# Point mutations in a nanobody directed at a DUF4363 family protein

The starting design was a 112-residue nanobody (VHH) that sat with its CDR2 and CDR3 against the helix ends and adjoining loops of its target, a DUF4363 family protein from Bacillales. All structures and changes in binding described here were computed, and none was measured. Residues are numbered sequentially along each chain, not by an antibody scheme.

Target sequence: MKKITIVFILLLSMLSGCSNQVGGNDFFKHIEQLEQSLDASNWNKITNQAEALEEIFVSNKWKIQLLGDEGEYEGLHESINNLIAAAKEKDSTSTRLGLATVKSILGEIYSL

Starting nanobody: EVQLVESGGGLVQAGGSLRLSCVASGIGANLLAVAWYRQPPGNERDWVATINRRRTKYADSVKGRFTVSRDNAKNTLYLQMNSLEPEDTATYYCWDFNREIWGQGTLVTVSS

Predicted starting complex, target first:
């Protein structure tokens, strides 16, 4: 009885911990999906997902501008453009580096 | 799940001061990239102040009068409001940029 109750509480905590996809915005969820596509070398999907990051950037511009400074805002946009270019070239190394750069700038802006 | 609860609102005379609190509670609660907003009666929510690990930022209308701060040990965000004006009358909300959640709000009324 106690052990079953503890397991249920832990499962509920894990569900709440799933909301620990902190970045509770489309960026971080999308980046995780893009990382999985890179691991599978699915270049059509990688390219489409990289291009979709530009749309997510535009949709979240107001948040980025409130949290970051002009340099972080512009640097993030430039990094997304570089990521898209690398993905179109099917350059695995440059795409992973570009994605790491995007993640790093987002982490600074959102304090992750 | 994480919830945000604002408190400290009330009725105050013009020129007075008030301190608002926003407490984050729940498993994994923290306050990393957060803001204060306010909604004057019959109007839209307006941004007031933002705090993340790198900086604080303020709307022009409150600069020099309001100060945002936080106590990480208590998962609490504060808004110190000085030199209050009737135009500061609003329901004040805290916002978590990462989780994209609002608190329920606390009403501030500044009388002439």
């Amino acid at each position: 009885m106690k052990k079953i109750t503890i397991v249920f509480i832990l499962l509920l905590s894990m569900l709440s911990g799933c909301s620990n996809q902190v970045g509770g915005n489309d960026f971080f969820k999308h980046i995780e999906q893009l990382e999985q596509s890179l691991d599978a070398s699915n270049w059509n999907k990688i390219t489409n997902q990289a291009e979709a990051l530009e749309e997510i950037f535009v949709s979240n511009k107001w948040k980025i501008q409130l949290l970051g400074d002009e340099g972080e805002y512009e640097g993030l946009h430039e990094s997304i453009n570089n990521l898209i270019a690398a993905a179109k070239e099917k350059d695995s190394t440059s795409t992973r580096l570009g994605l790491a750069t995007v993640k790093s700038i987002l982490g600074e802006i959102y304090s992750l | 799940e994480v919830q945000l609860v604002e408190s400290g609102g009330g009725l105050v005379q013009a020129g007075g001061s008030l301190r608002l609190s926003c407490v984050a509670s729940g498993i994994g609660a923290n306050l990393l990239a957060v803001a204060w907003y306010r909604q004057p009666p019959g109007n839209e929510r307006d941004w007031v102040a933002t705090i993340n690990r790198r900086r604080t930022k303020y709307a022009d209308s409150v600069k020099g009068r309001f100060t945002v701060s936080r106590d990480n040990a208590k998962n609490t965000l504060y808004l110190q409001m000085n030199s209050l004006e009737p135009e500061d009358t609003a329901t004040y909300y805290c916002w978590d940029f990462n989780r994209e959640i609002w608190g329920q709000g606390t009403l501030v009324t500044v009388s002439s």

The binder's Ala33, Trp47, Thr50 and Phe97 covered a hydrophobic patch formed by the target's Leu66, Leu67 and Tyr110. In CDR2, Asn52, Arg53, Arg55 and Lys57 hydrogen-bonded to the target backbone, while Arg54 and Arg55 faced a group of acidic target residues, Asp69, Glu72 and Glu108. In CDR3, Asn98 lay against the target's C-terminal end and Glu100 paired with its Lys63.

Each design added one mutation to the incumbent, the best design up to that point, and was compared with it.

## 1. Arg55Tyr

Predicted affinity for the Arg55Tyr variant fell sharply. In CDR2, Arg55 had lain along the target's Gly68 and Asp69, hydrogen-bonded to the Leu67 backbone and formed salt bridges with Asp69 and Glu72. The variant could not be placed reliably, so its contacts are unknown. A rigid, neutral ring is probably a poor substitute for a flexible cation beside these acids.

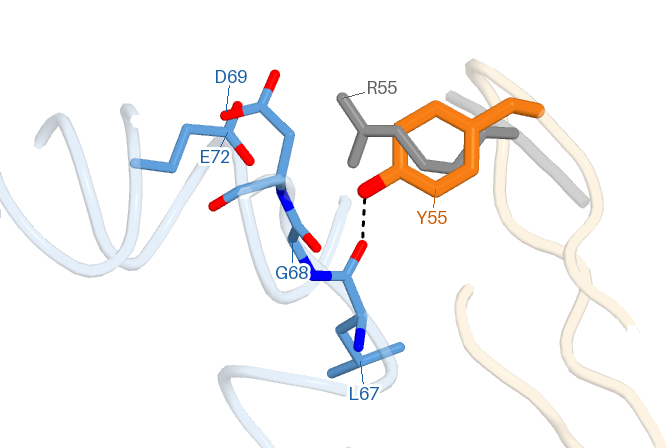
Arg55Tyr near the target's Leu67, Gly68, Asp69 and Glu72, with the old side chain in gray, the new one in orange and target residues in blue. Dashes in these pictures mark polar contacts in a single prediction; the discussion ignores those that don't recur across predictions.

## 2. Arg53Lys

The predicted outcome of Arg53Lys for engagement of the target was essentially no change. Lysine kept the main-chain hydrogen bond to the target's Ser111 and still rested against that residue, but lost arginine's bonds to the backbone of Ser111 and Leu112. Those bonds to the chain terminus apparently added little. The incumbent kept Arg53.

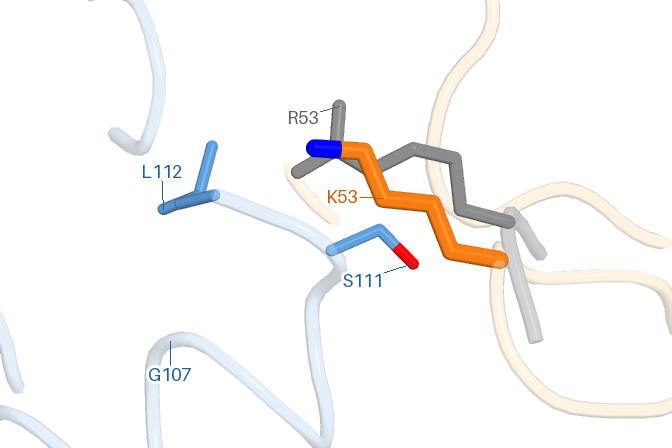
Arg53Lys with the target's Gly107, Ser111 and Leu112.

## 3. Asn52Tyr

Once Asn52Tyr was made, the modelled interaction with the target was severely undermined. Asn52 in CDR2 had bridged separate helix ends by hydrogen-bonding to the backbone of the target's Leu67 and Ile109. No dependable pose emerged for the variant. Tyrosine is much larger and probably could not reproduce the close geometry of the amide.

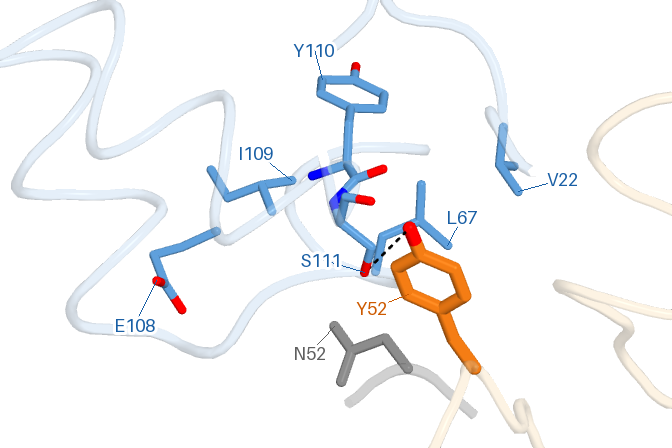
Asn52Tyr with the target's Leu67 and Glu108 through Ser111.

## 4. Lys57Leu

With Lys57Leu in the binder, predicted binding went down steeply. Lys57 had touched the target's Leu66 and hydrogen-bonded to the backbone of Gln65, Leu66 and Gly68, where a helix gives way to a loop. The variant's position on the target was uncertain. Carbonyls exposed at a helix end suit a positively charged donor, and leucine offers them neither charge nor hydrogen bonds, which may explain the loss.

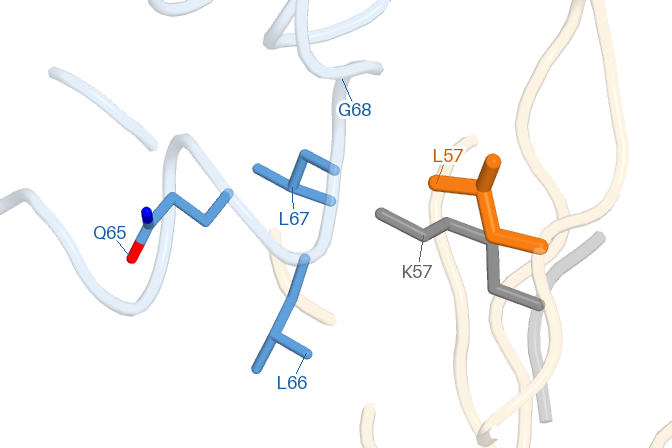
Lys57Leu beside the target's Gln65, Leu66, Leu67 and Gly68.

## 5. Asn98Gln

Computationally, the binder carrying Asn98Gln bound unfavorably compared with the incumbent. Asn98 in CDR3 had nestled against the target's Tyr110 and Leu112 and hydrogen-bonded to the Tyr110 backbone. Gln98 lost these contacts and showed only a main-chain bond with the target's Asn25. The amide seems to need asparagine's reach to meet the C-terminal end.

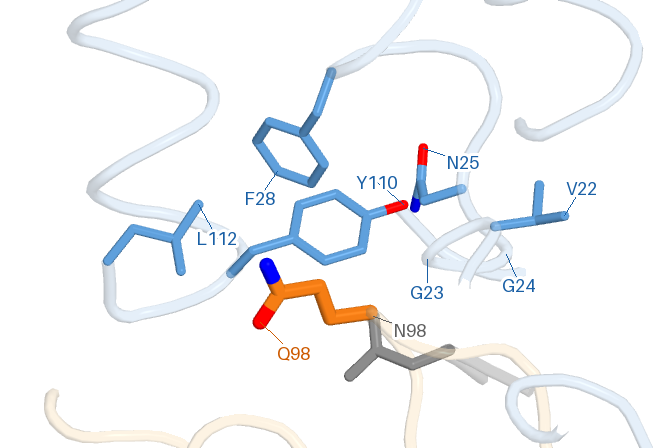
Asn98Gln with the target's Gly24, Asn25, Tyr110 and Leu112.

## 6. Lys57His

Predicted affinity for the Lys57His variant went down. Histidine bonded to the backbone of the target's Leu67 and Gly68 but gave up lysine's interactions with Gln65 and Leu66. Elsewhere in the binder, Thr50 gained contact with the target's Leu66 and Arg53 paired with Glu108, while Arg55 lost its bond to Leu67. A polar ring thus fared better than leucine, but the helix end appeared to prefer a long, charged donor.

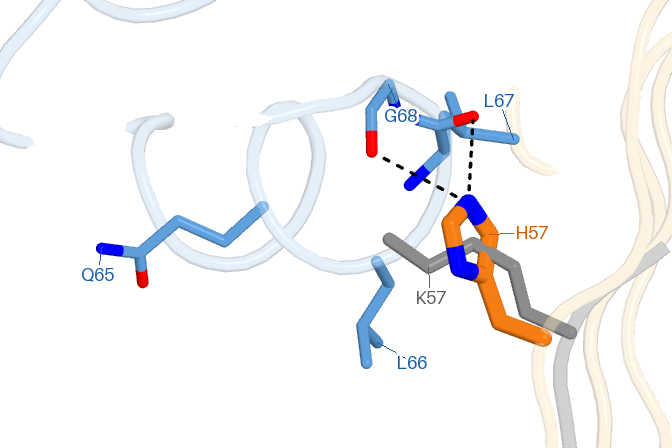
Lys57His beside the target segment from Gln65 to Gly68.

## 7. Arg55Gln

The computed outcome of Arg55Gln for target engagement was a loss. Glutamine preserved the hydrogen bond to the target's Leu67 backbone, but the salt bridges with Asp69 and Glu72 disappeared, as did the packing along Gly68 and Asp69. The backbone bond alone was evidently not enough.

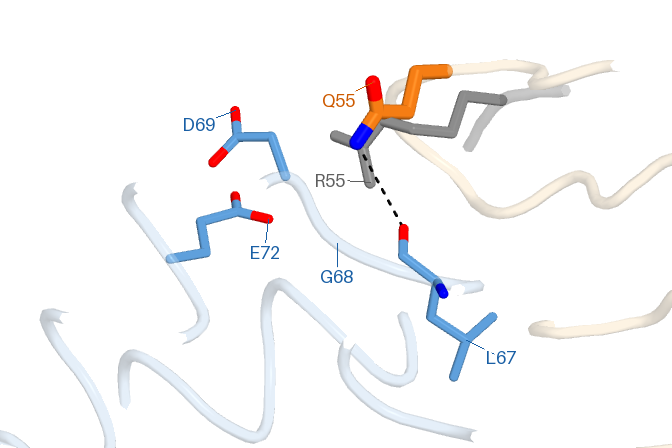
Arg55Gln with the target's Leu67, Gly68, Asp69 and Glu72.

## 8. Asn98Ser

Once Asn98Ser was made, the predicted interaction was weakened. Like glutamine, serine showed only a main-chain bond with the target's Asn25 and lost the contacts with Tyr110 and Leu112. That a shorter and a longer polar residue both fell short suggests a specific fit for asparagine.

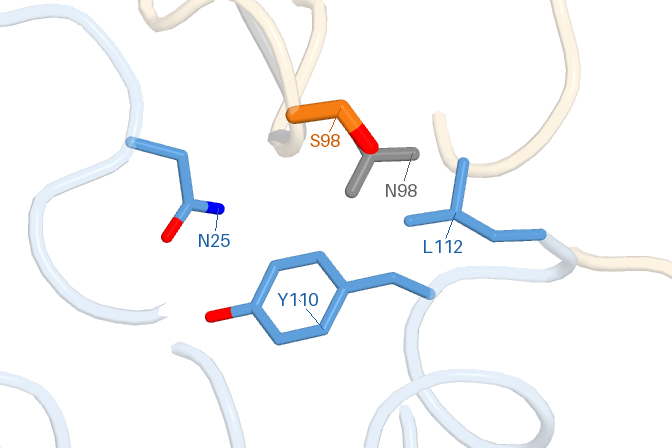
Asn98Ser with the target's Asn25, Tyr110 and Leu112, the old binder laid onto the new pose.

## 9. Ile27Leu

With Ile27Leu in the binder, predicted binding stayed about where it was. Neither residue at this CDR1 position made lasting contact with the target, consistent with a neutral exchange of similar hydrophobic side chains. Ile27 was retained.

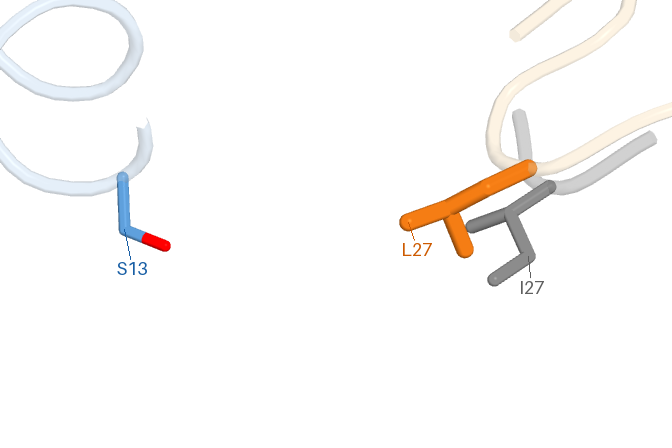
Ile27Leu shown with the target's Ser13.

## 10. Arg99Thr

Computationally, the Arg99Thr binder bound comparably to the incumbent. Arg99 in CDR3 had only grazed the target's Gly24, and threonine was just as marginal near Gln21 and Gly23. Neither length nor charge seemed important at this edge of the interface, and the mutation was not carried forward.

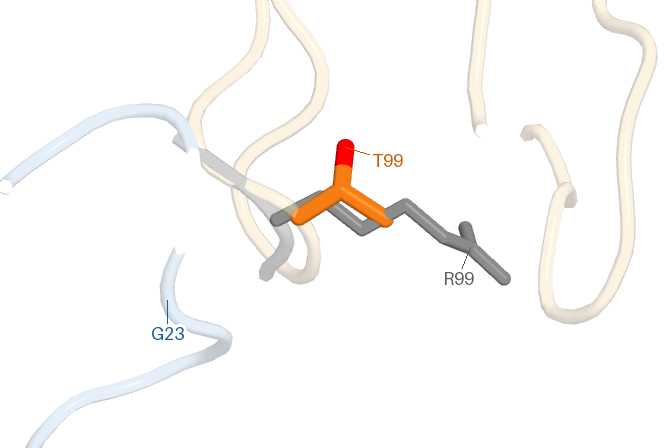
Arg99Thr near the target's Gly23, the old binder laid onto the new pose.

## 11. Arg54Lys

Predicted affinity for the Arg54Lys variant stayed much the same. Arg54 in CDR2 had formed salt bridges with the target's Glu72 and Glu108 and leaned on the latter. Lysine paired only with Glu72, so the Glu108 contact appeared dispensable.

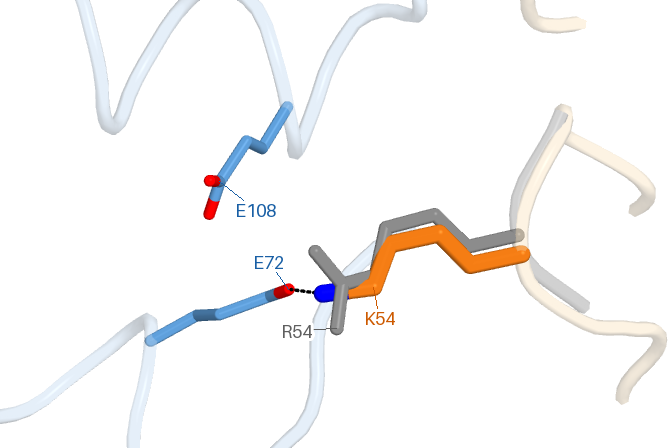
Arg54Lys with the target's Glu72 and Glu108.

## 12. Arg54Gln

The predicted outcome of Arg54Gln was no appreciable change in engagement. Glutamine replaced the salt bridges with a hydrogen bond to the target's Glu108. Charge therefore seemed optional here, unlike at the neighboring position 55, although both faced Glu72. The incumbent kept Arg54.

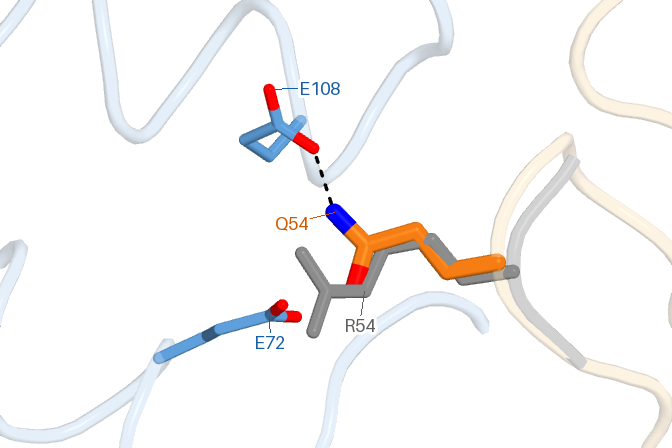
Arg54Gln with the target's Glu72 and Glu108.

## 13. Asn52Ile

Once Asn52Ile was made, the computed interaction was greatly weakened, and the complex could not be modelled with confidence. Isoleucine is far closer to asparagine in size than tyrosine is, but its branched, nonpolar side chain cannot bond to the backbone of the target's Leu67 and Ile109. This suggested that the site required the right polar group as well as a compact residue.

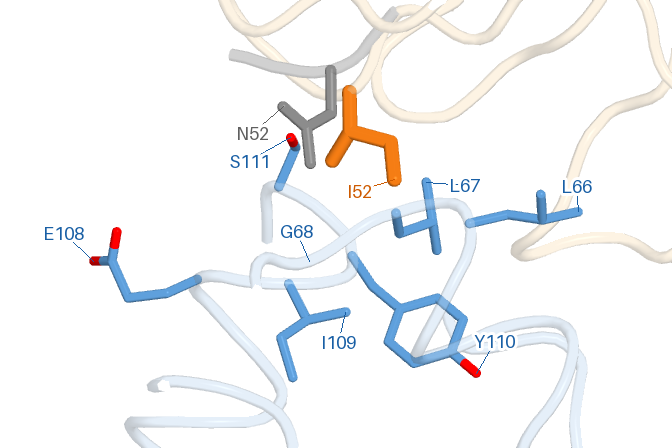
Asn52Ile with the target's Leu67, Ile109 and their neighbors, the variant laid onto the earlier design's pose.

## 14. Glu100Asn

With Glu100Asn in the binder, predicted binding went up. Glu100 in CDR3 had touched the target's Gly24 and formed a salt bridge with Lys63. Asparagine held Lys63 through a hydrogen bond instead and settled against Val22 and Gly23. The shorter side chain may have fitted this loop well enough to outweigh the lost charge. This design became the incumbent.

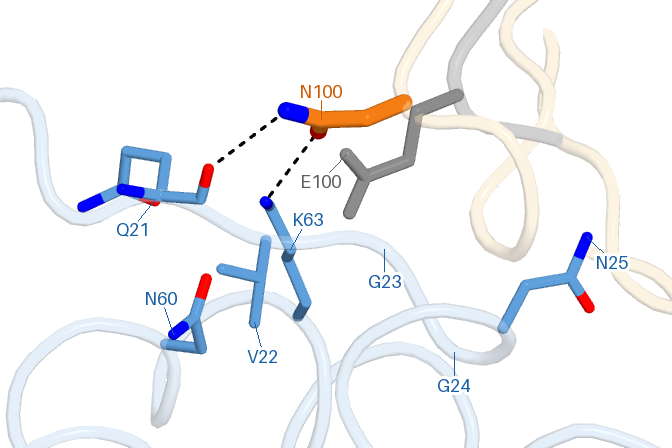
Glu100Asn with the target's Val22, Gly23, Gly24 and Lys63.

## 15. Phe97Leu

Computationally, the binder carrying Phe97Leu bound comparably to the new incumbent. Leucine in this CDR3 position kept a main-chain bond with the target's Gly24 and contact with Lys63 and Leu67, but no longer reached Leu66 or Tyr110. The binder's Trp95 gained contact with Lys63, while Asn100 lost its bond to that residue. A smaller hydrophobic side chain seemed sufficient, perhaps helped by Trp95. Phe97 was retained.

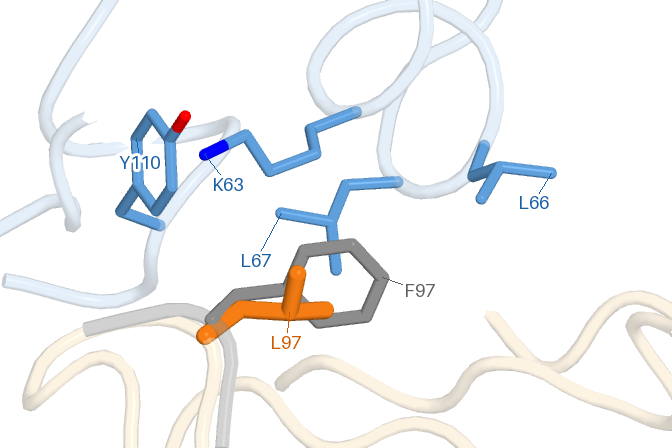
Phe97Leu with the target's Lys63, Leu66, Leu67 and Tyr110.

## 16. Asn52Asp

Predicted affinity for the Asn52Asp variant dropped steeply, and no trustworthy pose was obtained. Aspartate has nearly the shape of asparagine but carries a negative charge and lacks the amide donor. Together with the tyrosine and isoleucine results, this suggests that the backbone carbonyls of the target's Leu67 and Ile109 call for a compact hydrogen-bond donor.

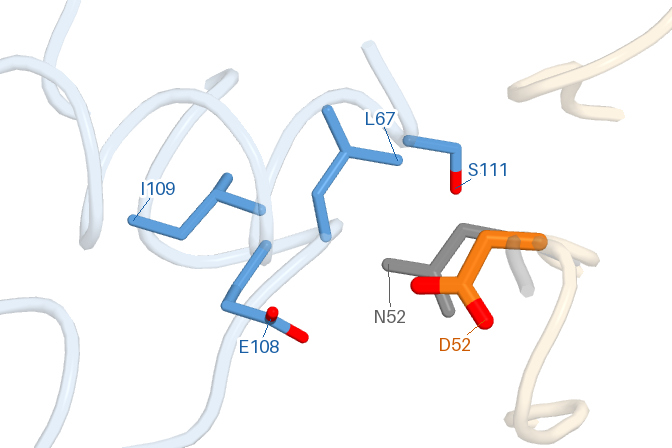
Asn52Asp with the target's Leu67, Glu108, Ile109 and Ser111, the variant laid onto the earlier design's pose.

## 17. Asn100Asp

The predicted outcome of Asn100Asp for engagement of the target was an improvement. Aspartate restored the salt bridge with the target's Lys63 and stayed against Gly23, though contact with Val22 was lost. It plausibly combined the short reach of asparagine with the charge of the original glutamate. The same exchange that had been costly at position 52 thus helped opposite a lysine, and this design became the incumbent.

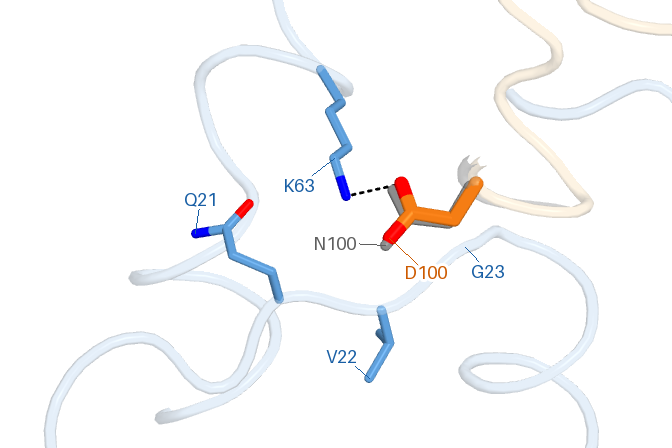
Asn100Asp with the target's Gln21, Val22, Gly23 and Lys63.

## 18. Arg55Lys

Once Arg55Lys was made, the modelled interaction was undermined. Lysine kept the salt bridges with the target's Asp69 and Glu72 but lost the Leu67 backbone bond and the packing against Asp69. Elsewhere, the binder's Asp100 let go of Gly23 and Lys63, Arg54 no longer leaned on Glu108, and Trp95 gained contact with Trp62 and Lys63. These shifts may have contributed. Since glutamine had kept only the backbone bond and lysine only the charge pairing, the site probably needed arginine's ability to provide both.

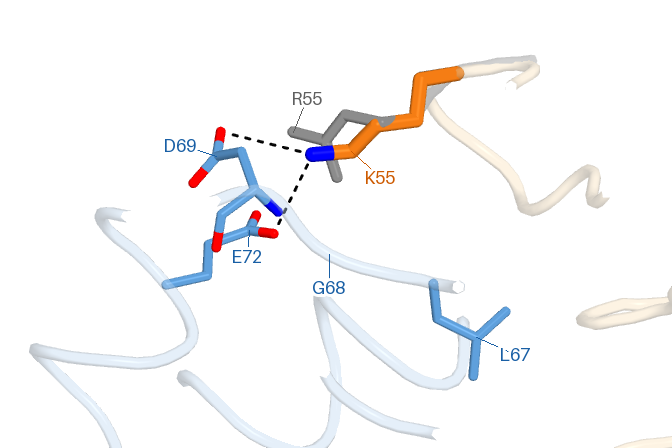
Arg55Lys with the target's Leu67, Gly68, Asp69 and Glu72.

## 19. Leu32Ile

With Leu32Ile in the binder, predicted binding fell sharply. In the incumbent, Leu32 of CDR1 rested against the target's Ser111 and hydrogen-bonded to it through the main chain. The variant had no well-defined placement, and the contacts do not explain so large an effect. Branching closer to the backbone may have disturbed the loop.

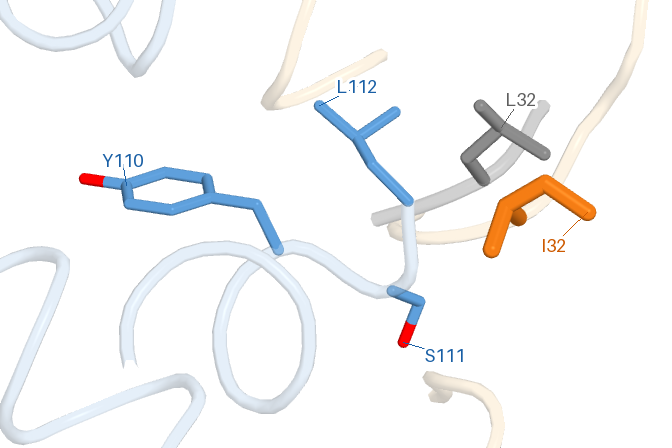
Leu32Ile with the target's Tyr110, Ser111 and Leu112.

## The best design

The best design overall was design 17. It differed from the start only by Glu100Asp, reached by way of asparagine, yet its predicted binding was far better and its interface was modelled with confidence.

Final nanobody: EVQLVESGGGLVQAGGSLRLSCVASGIGANLLAVAWYRQPPGNERDWVATINRRRTKYADSVKGRFTVSRDNAKNTLYLQMNSLEPEDTATYYCWDFNRDIWGQGTLVTVSS

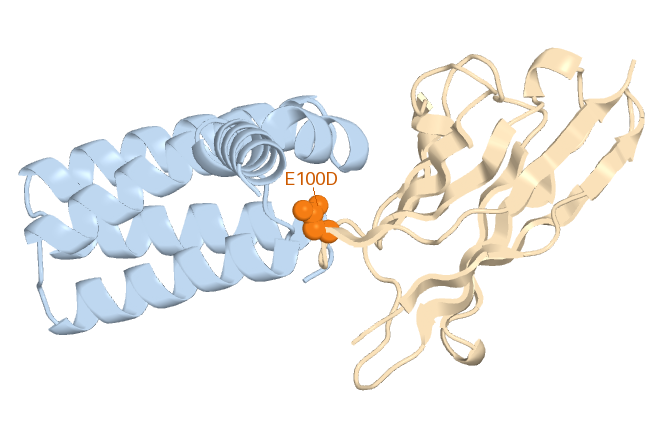
The final complex, with the target in pale blue, the binder in pale orange and the changed side chain, Asp100, as orange spheres.

## What the target wants from a binder

The predictions favored precise hydrogen bonding to the backbone at the target's helix ends. In the binder, this meant a compact amide, Asn52, between the target's Leu67 and Ile109, a long cation, Lys57, at Gln65 through Gly68, and Asn98 against Tyr110. Position 55 was best served by arginine, which reached the Leu67 backbone as well as Asp69 and Glu72. At position 100, a short acid facing the target's Lys63 was preferred, followed by asparagine and then glutamate.

Hydrophobic cover of the target's Leu66, Leu67 and Tyr110 came from the binder's Ala33, Trp47, Thr50 and Phe97. Of these only position 97 was varied, and it accepted leucine. Positions 27, 53, 54 and 99 also tolerated the substitutions tried, without predicted gain.

The predictions argued against bulky, nonpolar or acidic residues at position 52, against replacing Arg55 or Lys57, against lengthening or shortening Asn98, and against isoleucine in place of Leu32. Chemical similarity was no guarantee of tolerance where a residue met the target's backbone.